Scientist: The target is a Roadblock/LAMTOR2 domain-containing protein from a Planctomycetota bacterium: MERILIDLNQVAGVKGSMVVTKEGVVVAEALGPDLETESVAAVSSHVIQVAERALESLGRSAFEQFTMTSAHGRMVFVNLDVGYLVVITKMEMRLEQVAIEVESAARKIRGMGKRI

The starting antibody Fv, numbered sequentially along its heavy (HC) and light (LC) chains, is: VH: QVQLVQSGAEVKKPGSSVKVSCKASGGTFGLHFYGWVRQAPGQGLEWVGSVFPYFNSANYARKFQGRVTITADKSSNIAYMELTSLRFEDTAVYYCARATFLNKSGSPGKKHLVMDVWGQGTTVTVSS VL: QSALTQPPSASGSPGQSVTISCTGTYNDIGDYTAVSWYQQHAGKVPKLMIFEDSNRPSGVPDRFSGSKSGNTASLTVSGLQAEDEADYYCSSSGRGSSIIVFGGGTKLTVL

Here is the predicted structure of the unmutated complex.
Amino acid sequence: MERILIDLNQVAGVKGSMVVTKEGVVVAEALGPDLETESVAAVSSHVIQVAERALESLGRSAFEQFTMTSAHGRMVFVNLDVGYLVVITKMEMRLEQVAIEVESAARKIRGMGKRI
Amino acid sequence: QVQLVQSGAEVKKPGSSVKVSCKASGGTFGLHFYGWVRQAPGQGLEWVGSVFPYFNSANYARKFQGRVTITADKSSNIAYMELTSLRFEDTAVYYCARATFLNKSGSPGKKHLVMDVWGQGTTVTVSS
Amino acid sequence: QSALTQPPSASGSPGQSVTISCTGTYNDIGDYTAVSWYQQHAGKVPKLMIFEDSNRPSGVPDRFSGSKSGNTASLTVSGLQAEDEADYYCSSSGRGSSIIVFGGGTKLTVL
Repeated sequence: MERILIDLNQVAGVKGSMVVTKEGVVVAEALGPDLETESVAAVSSHVIQVAERALESLGRSAFEQFTMTSAHGRMVFVNLDVGYLVVITKMEMRLEQVAIEVESAARKIRGMGKRI
Repeated sequence: QVQLVQSGAEVKKPGSSVKVSCKASGGTFGLHFYGWVRQAPGQGLEWVGSVFPYFNSANYARKFQGRVTITADKSSNIAYMELTSLRFEDTAVYYCARATFLNKSGSPGKKHLVMDVWGQGTTVTVSS
Repeated sequence: QSALTQPPSASGSPGQSVTISCTGTYNDIGDYTAVSWYQQHAGKVPKLMIFEDSNRPSGVPDRFSGSKSGNTASLTVSGLQAEDEADYYCSSSGRGSSIIVFGGGTKLTVL
């Protein structure tokens, strides 16, 4: 798990990544020195809950992926079924590159969860 | 409803290893943290580490880093704790416990893990 | 040394109230942590009595109450009964953390 997150962080423009449960408990993280784990986990849990509730109110299934963009950067949320991959990037990272790198990491993480 | 049943007592020599098992029944094994807590004779409770079984991802108390391995097998619903390089002071009862959230209505990020279901404990005795 | 400090013992007579304290640093007991209390009778497994500072799990009598102020949490047992004689442990956990710390324990004696 942690190796996948560390490798993702080697991509130019990635500031940090983590895997959290649906309740926002950190399973694994690679956030670097500029990001506080508890703060990122709390924000991520709140955002995810609001998004899931909104989709549920429209009679839709859970989200697969979404991205929040702010003045400070981007947060990408990927549904892993039992938890979420959260990736934080710089504004300068192109959205197409973000999508490719995040999907590659998510695929590897999903492969870990499928082992019986 | 959820029950945790641990493996039987162990007598080990210094320098050896012990692997304690904790079988969960009646719940969603992969979706809860499972913690290990030990209690030396006449002493208090001490957190050893925990595992999230779905990803088999573990976290350890600093004191045990390098000597403990905590794993889970989703197919059998069993969590394991292995402690190596055993010392006399590792003599203790080792409990497994399920860590979960009991507060259903709290704000996001304000919920905290608590150990609500405990196994019966496994006595590990380290002697020559 | 335990991360959380509890008195080693406490006592009271039947029908009285006893309060057990639990003190830590801000990182252990503060705004971003929650305190739980566990009861352990001699030779038995711990049982959860209080979670998230003041909440009781189902089946725990309301004479057990918890509070937190500053860096100190308290367990109060009112209407003290003989069966309340046990060891009591506080613990804390942070938001988004799977790490749990314990106090050293308090032996409660019913006189």

Colleague: Every structure and binding outcome here is computed, and none is measured in an assay.

Scientist: Would HC S57->F/LC G96->S lose grip on the target?

Colleague: Yes, the predicted grip loosens greatly, and no reliable pose emerges. HC S57 hydrogen-bonds to target V27's backbone, and LC G96 pairs backbone to backbone with target V26. Phenylalanine lacks the hydroxyl, and serine restricts a flexible backbone, so either could be responsible.

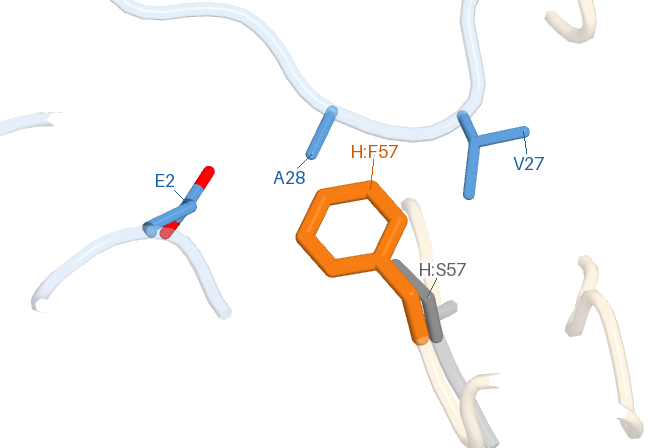
HC S57->F beside target E2, V27 and A28, with old side chains gray, new ones orange and target residues blue. Each close-up shows one of several predicted models, with close polar atoms joined by dashes; the text follows the consensus of the predictions, so the two can differ.

Scientist: Does HC Y54->R/S57->P favour or disfavour binding?

Colleague: It strongly disfavours predicted binding. Y54, in CDR-H2, rests against target V82 and G113, a nonpolar surface probably ill-suited to arginine, and proline cannot donate S57's hydrogen bond. The variant has no dependable pose to check this against.

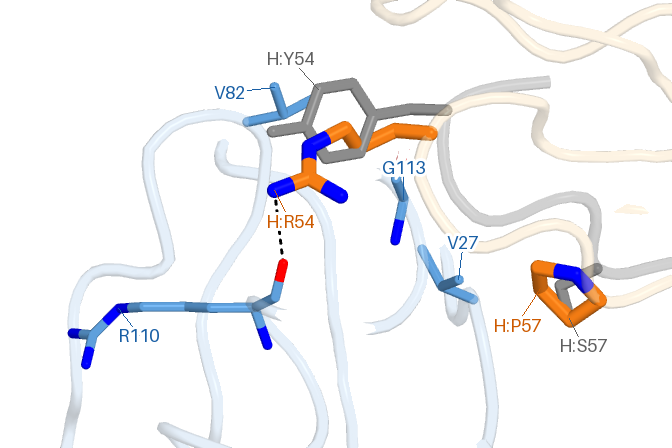
HC Y54->R/S57->P with target V27, V82, R110 and G113.

Scientist: Is HC F33->H/P108->H a stronger or weaker binder than the working design?

Colleague: Much weaker in the prediction, with no convincing placement. F33, in CDR-H1, covers target T21, V25 and V27, while P108, in CDR-H3, meets target Q49. Histidine may be too polar for the first site or disturb the loop at the second.

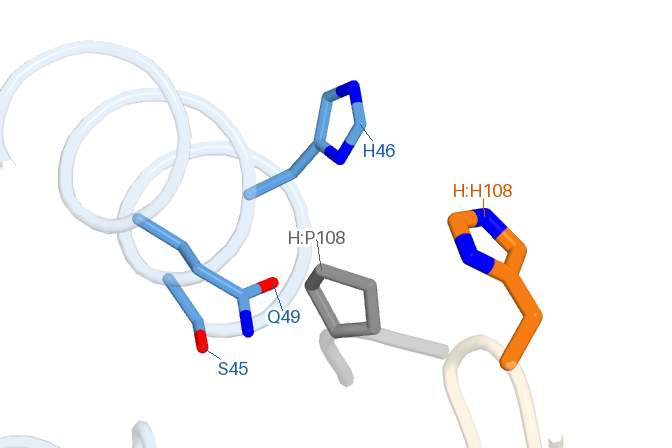
HC P108->H, overlaid on the earlier pose, near target S45, H46 and Q49.

Scientist: Could HC Y54->V/F101->L/LC S97->R boost affinity?

Colleague: No, predicted affinity falls sharply and the pose becomes uncertain. Two rings go: Y54 from target V82 and G113, and F101 from target E23 and V25. Arginine also adds bulk and charge where S97 grazes V25. The three effects can't be separated.

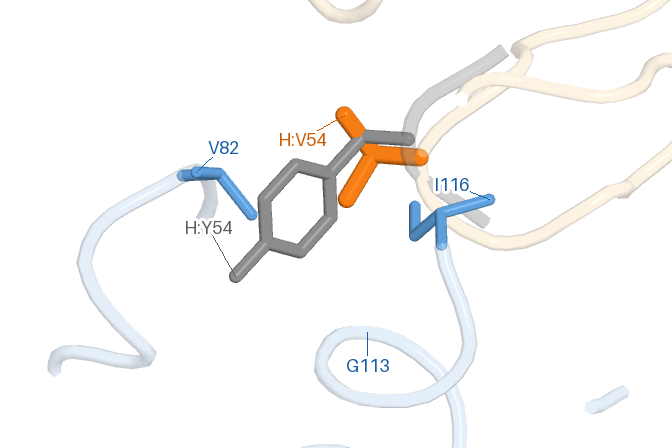
HC Y54->V with target V82, G113 and I116.

Scientist: Does HC F101->P/K111->T cost us any binding?

Colleague: No, it gains predicted binding and becomes the working design. In CDR-H3, P101 keeps the contact with target E23 but gives up V25. K111 had no stable partner, whereas T111 hydrogen-bonds to E23's backbone and to target Q49. HC G106 gains a bond to target R53, while HC S75 leaves target I116. A short polar side chain and a stiffer loop may both help.

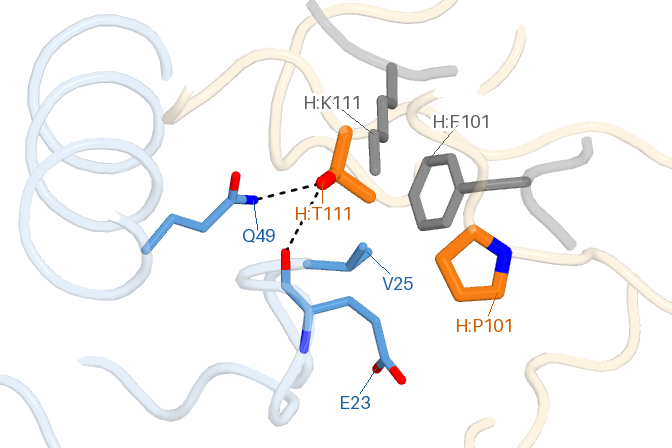
HC F101->P/K111->T with target E23, V25 and Q49.

Scientist: Would HC F55->H/N59->Y loosen the grip?

Colleague: Yes, drastically in the model, which cannot settle on a pose. F55 nestles among target M1, V82, I109 and G113, and N59 hydrogen-bonds to target V27's backbone. Polarity in that greasy pocket, or bulk replacing the amide, could explain it.

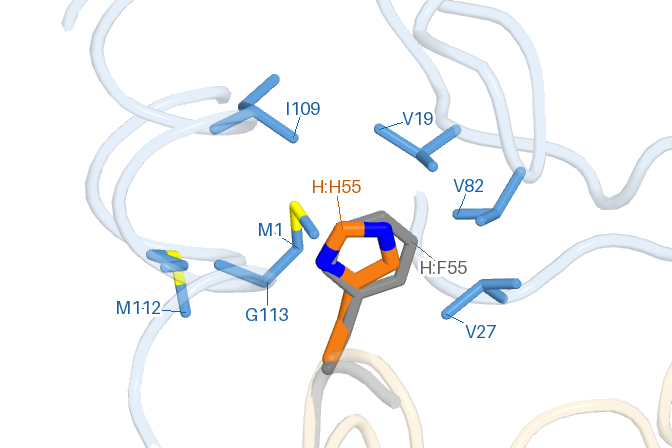
HC F55->H, overlaid on the earlier pose, among target M1, V19, V27, V82, I109, M112 and G113.

Scientist: How does HC F52->M/F55->N bear on binding?

Colleague: It is predicted to disfavour binding heavily, again without a trustworthy pose. Flexible methionine replaces the ring lying on target T21 and V27, and small, polar asparagine probably underfills F55's pocket.

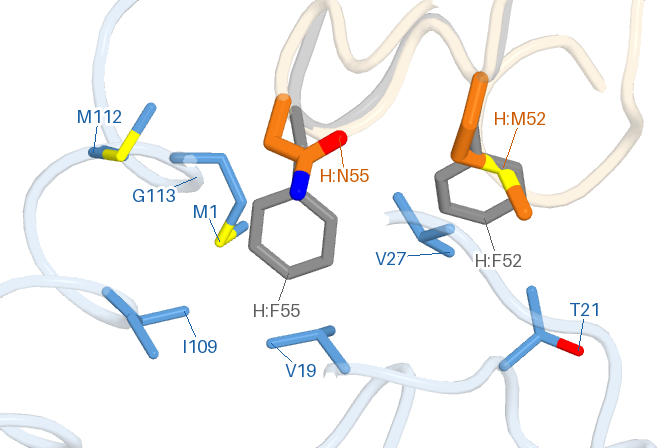
HC F52->M/F55->N, overlaid on the earlier pose, with target M1, V19, T21, V27, I109, M112 and G113.

Scientist: Stronger or weaker with HC Y54->H/LC N27->R/S97->V?

Colleague: Neither; predicted binding is about equal, so the working design stands. H54 retains tyrosine's contacts with target V82 and G113, suggesting another flat ring can serve. LC R27 forms a salt bridge with target E38, which LC V97 also touches. Losses may offset this, including the HC S57 and G106 hydrogen bonds.

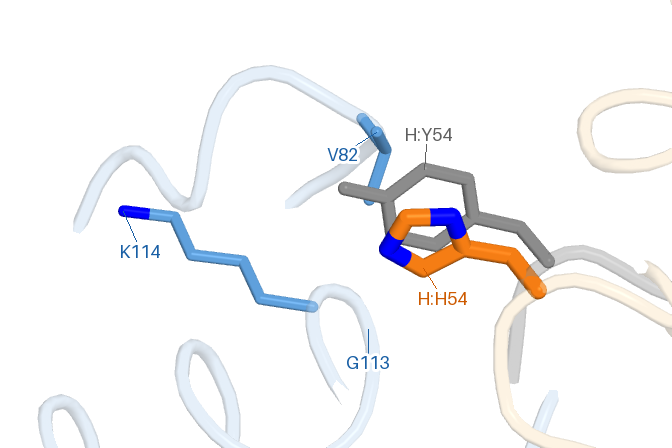
HC Y54->H with target V82, G113 and K114.

Scientist: Could HC L31->I/N59->R/L113->F improve affinity?

Colleague: No, computed affinity drops steeply. I31 still meets target V82 and F113 still meets target V25, but R59 loses the bond to target V27's backbone. The pose shifts, taking HC F33 off V27 and HC F52 off target T21. New contacts from HC N103 to target E23 apparently don't compensate.

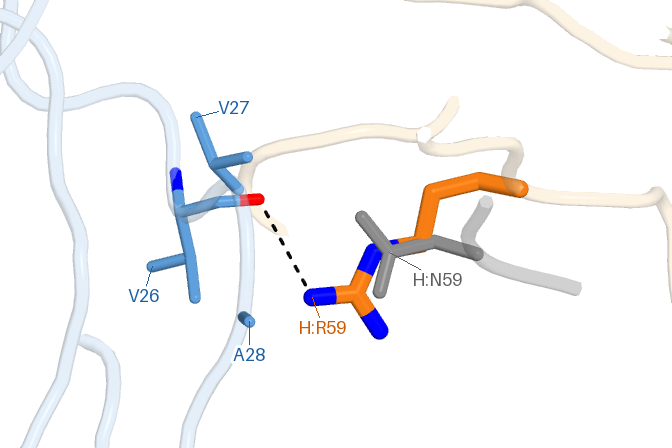
HC N59->R with target V26, V27 and A28.

Scientist: Is there a cost to HC S107->D/LC G94->R?

Colleague: No, predicted binding improves, and both substitutions join the working design. LC G94, in CDR-L3, had no lasting contact; arginine reaches target E38 and forms a salt bridge. HC D107 only brushes target H46, as serine did Q49, and HC G106 loses its bond to R53. The charge pair is the likelier contributor, though it isn't tested alone.

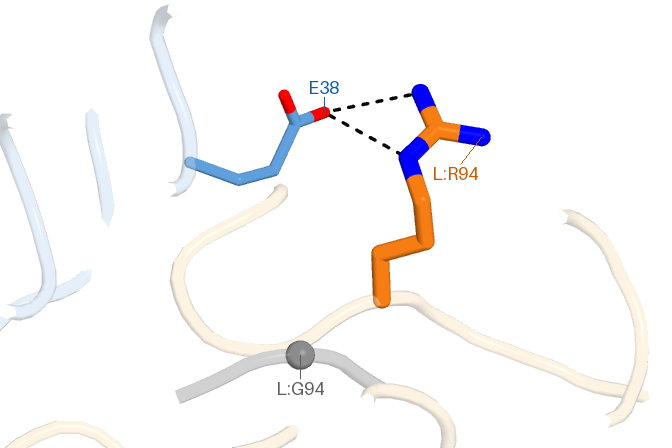
LC G94->R with target E38.

Scientist: Would HC G106->P/P108->V/LC R95->G lose grip?

Colleague: Yes, a great deal, by prediction. P106 gains a backbone hydrogen bond to target H46, but position 108 moves from target H46 and Q49 to A42 and H46, and LC G95 gives up arginine's packing against A42. Moving the proline may reshape CDR-H3 just as the light chain loses its hold on this helix.

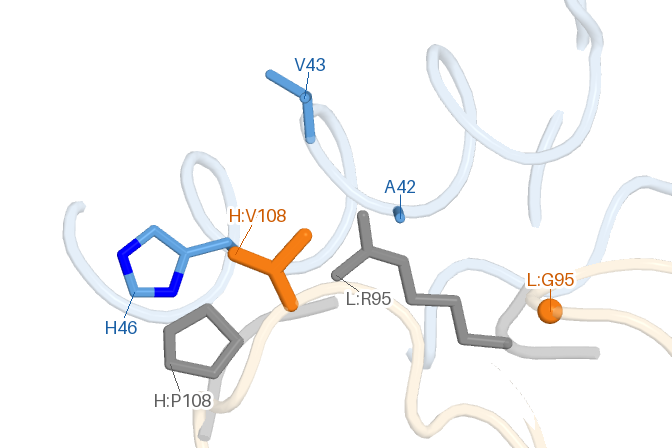
HC P108->V/LC R95->G, with the old binder overlaid on the new pose, near target A42, V43 and H46.

Scientist: Does HC F55->Y/G109->Y favour binding?

Colleague: Predicted binding hardly changes, so neither substitution is kept. Y55 keeps a ring in the pocket, adds target M112 and G113, and hydrogen-bonds to target V82's backbone, which may be why its hydroxyl is tolerated. Y109 leans on target A42, while HC P108 loses target Q49. More contacts needn't mean tighter predicted binding.

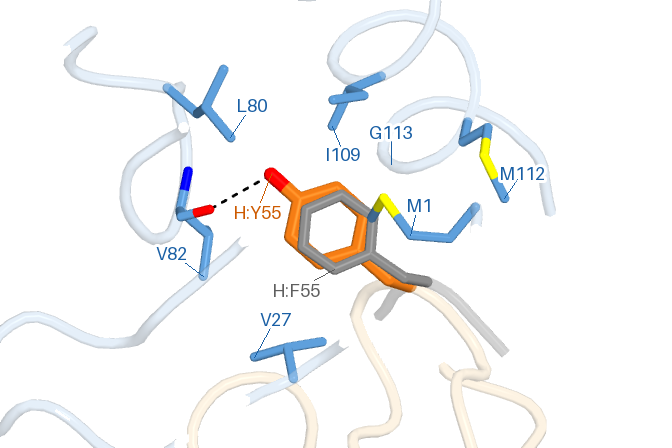
HC F55->Y with target M1, V27, L80, V82, I109, M112 and G113.

Scientist: Which describes HC S57->N/P101->L, stronger or weaker?

Colleague: Weaker, in the prediction. S57 now only skims the target; N57 restores the bond to target V27's backbone, and L101 reaches target V25. However, HC T111 loses its bond and packing with target E23, and HC P108 leaves Q49. Proline at 101 may help position that loop.

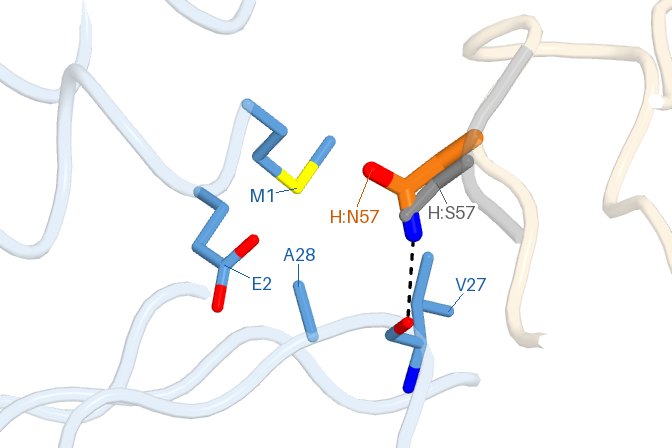
HC S57->N with target M1, E2, V27 and A28.

Scientist: Might HC F33->Y/F55->L/LC R94->A raise affinity?

Colleague: No, expected affinity plunges, and no credible pose remains. The design adds a hydroxyl by target T21, V25 and V27, removes the pocket's ring, and deletes the arginine paired with target E38. Any of these could matter.

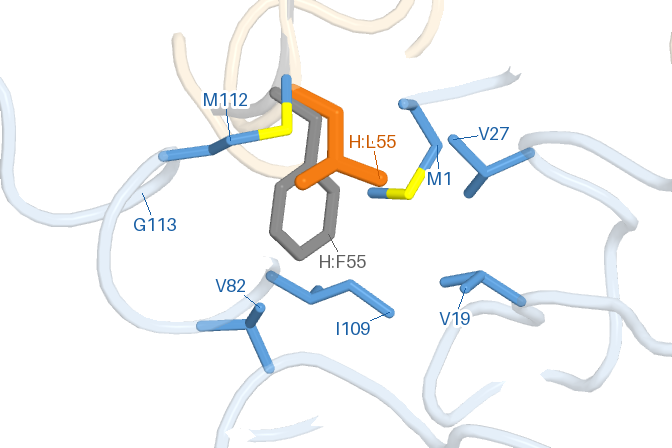
HC F55->L, overlaid on the earlier pose, among target M1, V19, V27, V82, I109, M112 and G113.

Scientist: Do we pay anything for HC S57->N/L113->H?

Colleague: Yes, predicted binding is lost. N57 again bonds to target V27's backbone, and H113 touches target V25 as leucine did, so the contacts don't explain the decline. Histidine may suit valine less well, but both designs containing N57 fare worse, so it is also suspect.

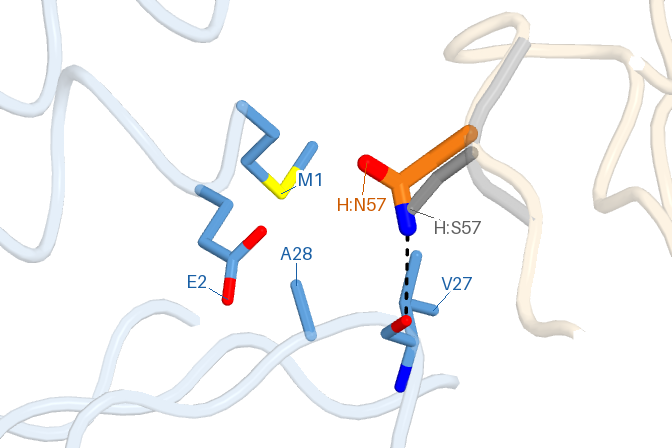
HC S57->N beside target M1, E2, V27 and A28.

Scientist: Would HC L31->T/G109->S/LC S98->P weaken the grip?

Colleague: No, the predicted grip tightens, and all three are kept. T31 preserves leucine's contact with target V82. S109 settles against target A42 and LC P98 against target V26, where their predecessors made only glancing contact. Closer fit and less flexible loops could both contribute.

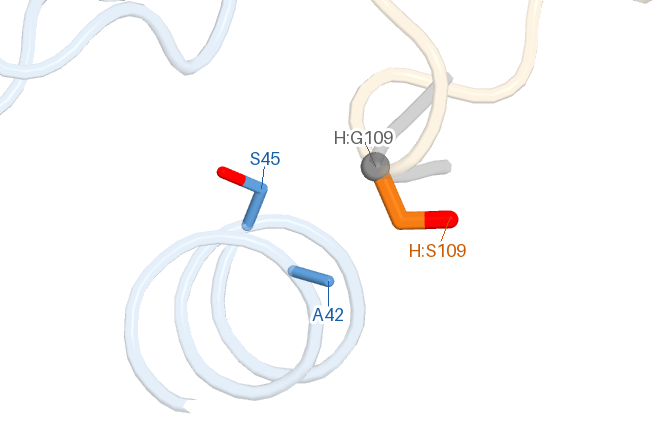
HC G109->S with target A42 and S45.

Scientist: Which design is best overall?

Colleague: That last one, predicted to bind far better than the start, with a confidently modelled interface. It carries HC L31->T/F101->P/S107->D/G109->S/K111->T and LC G94->R/S98->P: VH: QVQLVQSGAEVKKPGSSVKVSCKASGGTFGTHFYGWVRQAPGQGLEWVGSVFPYFNSANYARKFQGRVTITADKSSNIAYMELTSLRFEDTAVYYCARATPLNKSGDPSKTHLVMDVWGQGTTVTVSS VL: QSALTQPPSASGSPGQSVTISCTGTYNDIGDYTAVSWYQQHAGKVPKLMIFEDSNRPSGVPDRFSGSKSGNTASLTVSGLQAEDEADYYCSSSRRGSPIIVFGGGTKLTVL

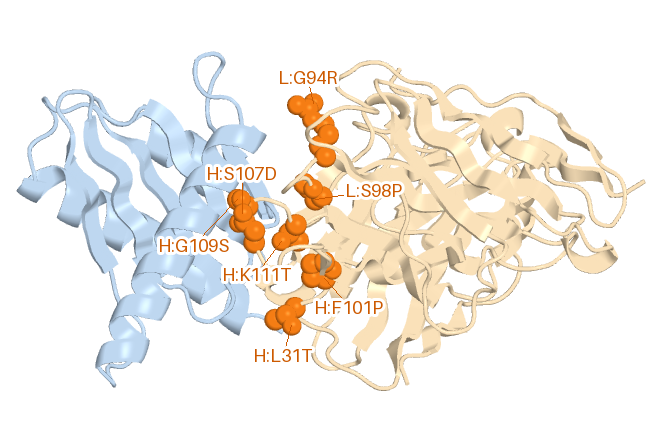
The final complex, with the target pale blue, the binder pale orange and changed side chains as orange spheres.

Scientist: So what does this target want from a binder?

Colleague: The predictions favour an aromatic core: HC F33 and F52 over target T21 and V27, a flat ring at HC 54, and phenylalanine or tyrosine at HC 55 among target M1, V82 and I109. HC L113 supplies nonpolar cover for target V25. Around these, they favour hydrogen bonds to the target's backbone: HC N59 to V27, T111 to E23, K74 to G113, and LC G96 to V26.

At the edges, they favour compact residues such as HC P101, P108, S109 and LC P98, with CDR-L3 arginine near target E38. In the final model LC R95 makes that contact, so the R94 salt bridge may not persist.

Avoid removing the core rings, putting histidine or asparagine at HC 55, or crowding HC 57 and 59. Since the substitutions all came in combinations, these preferences remain inferences.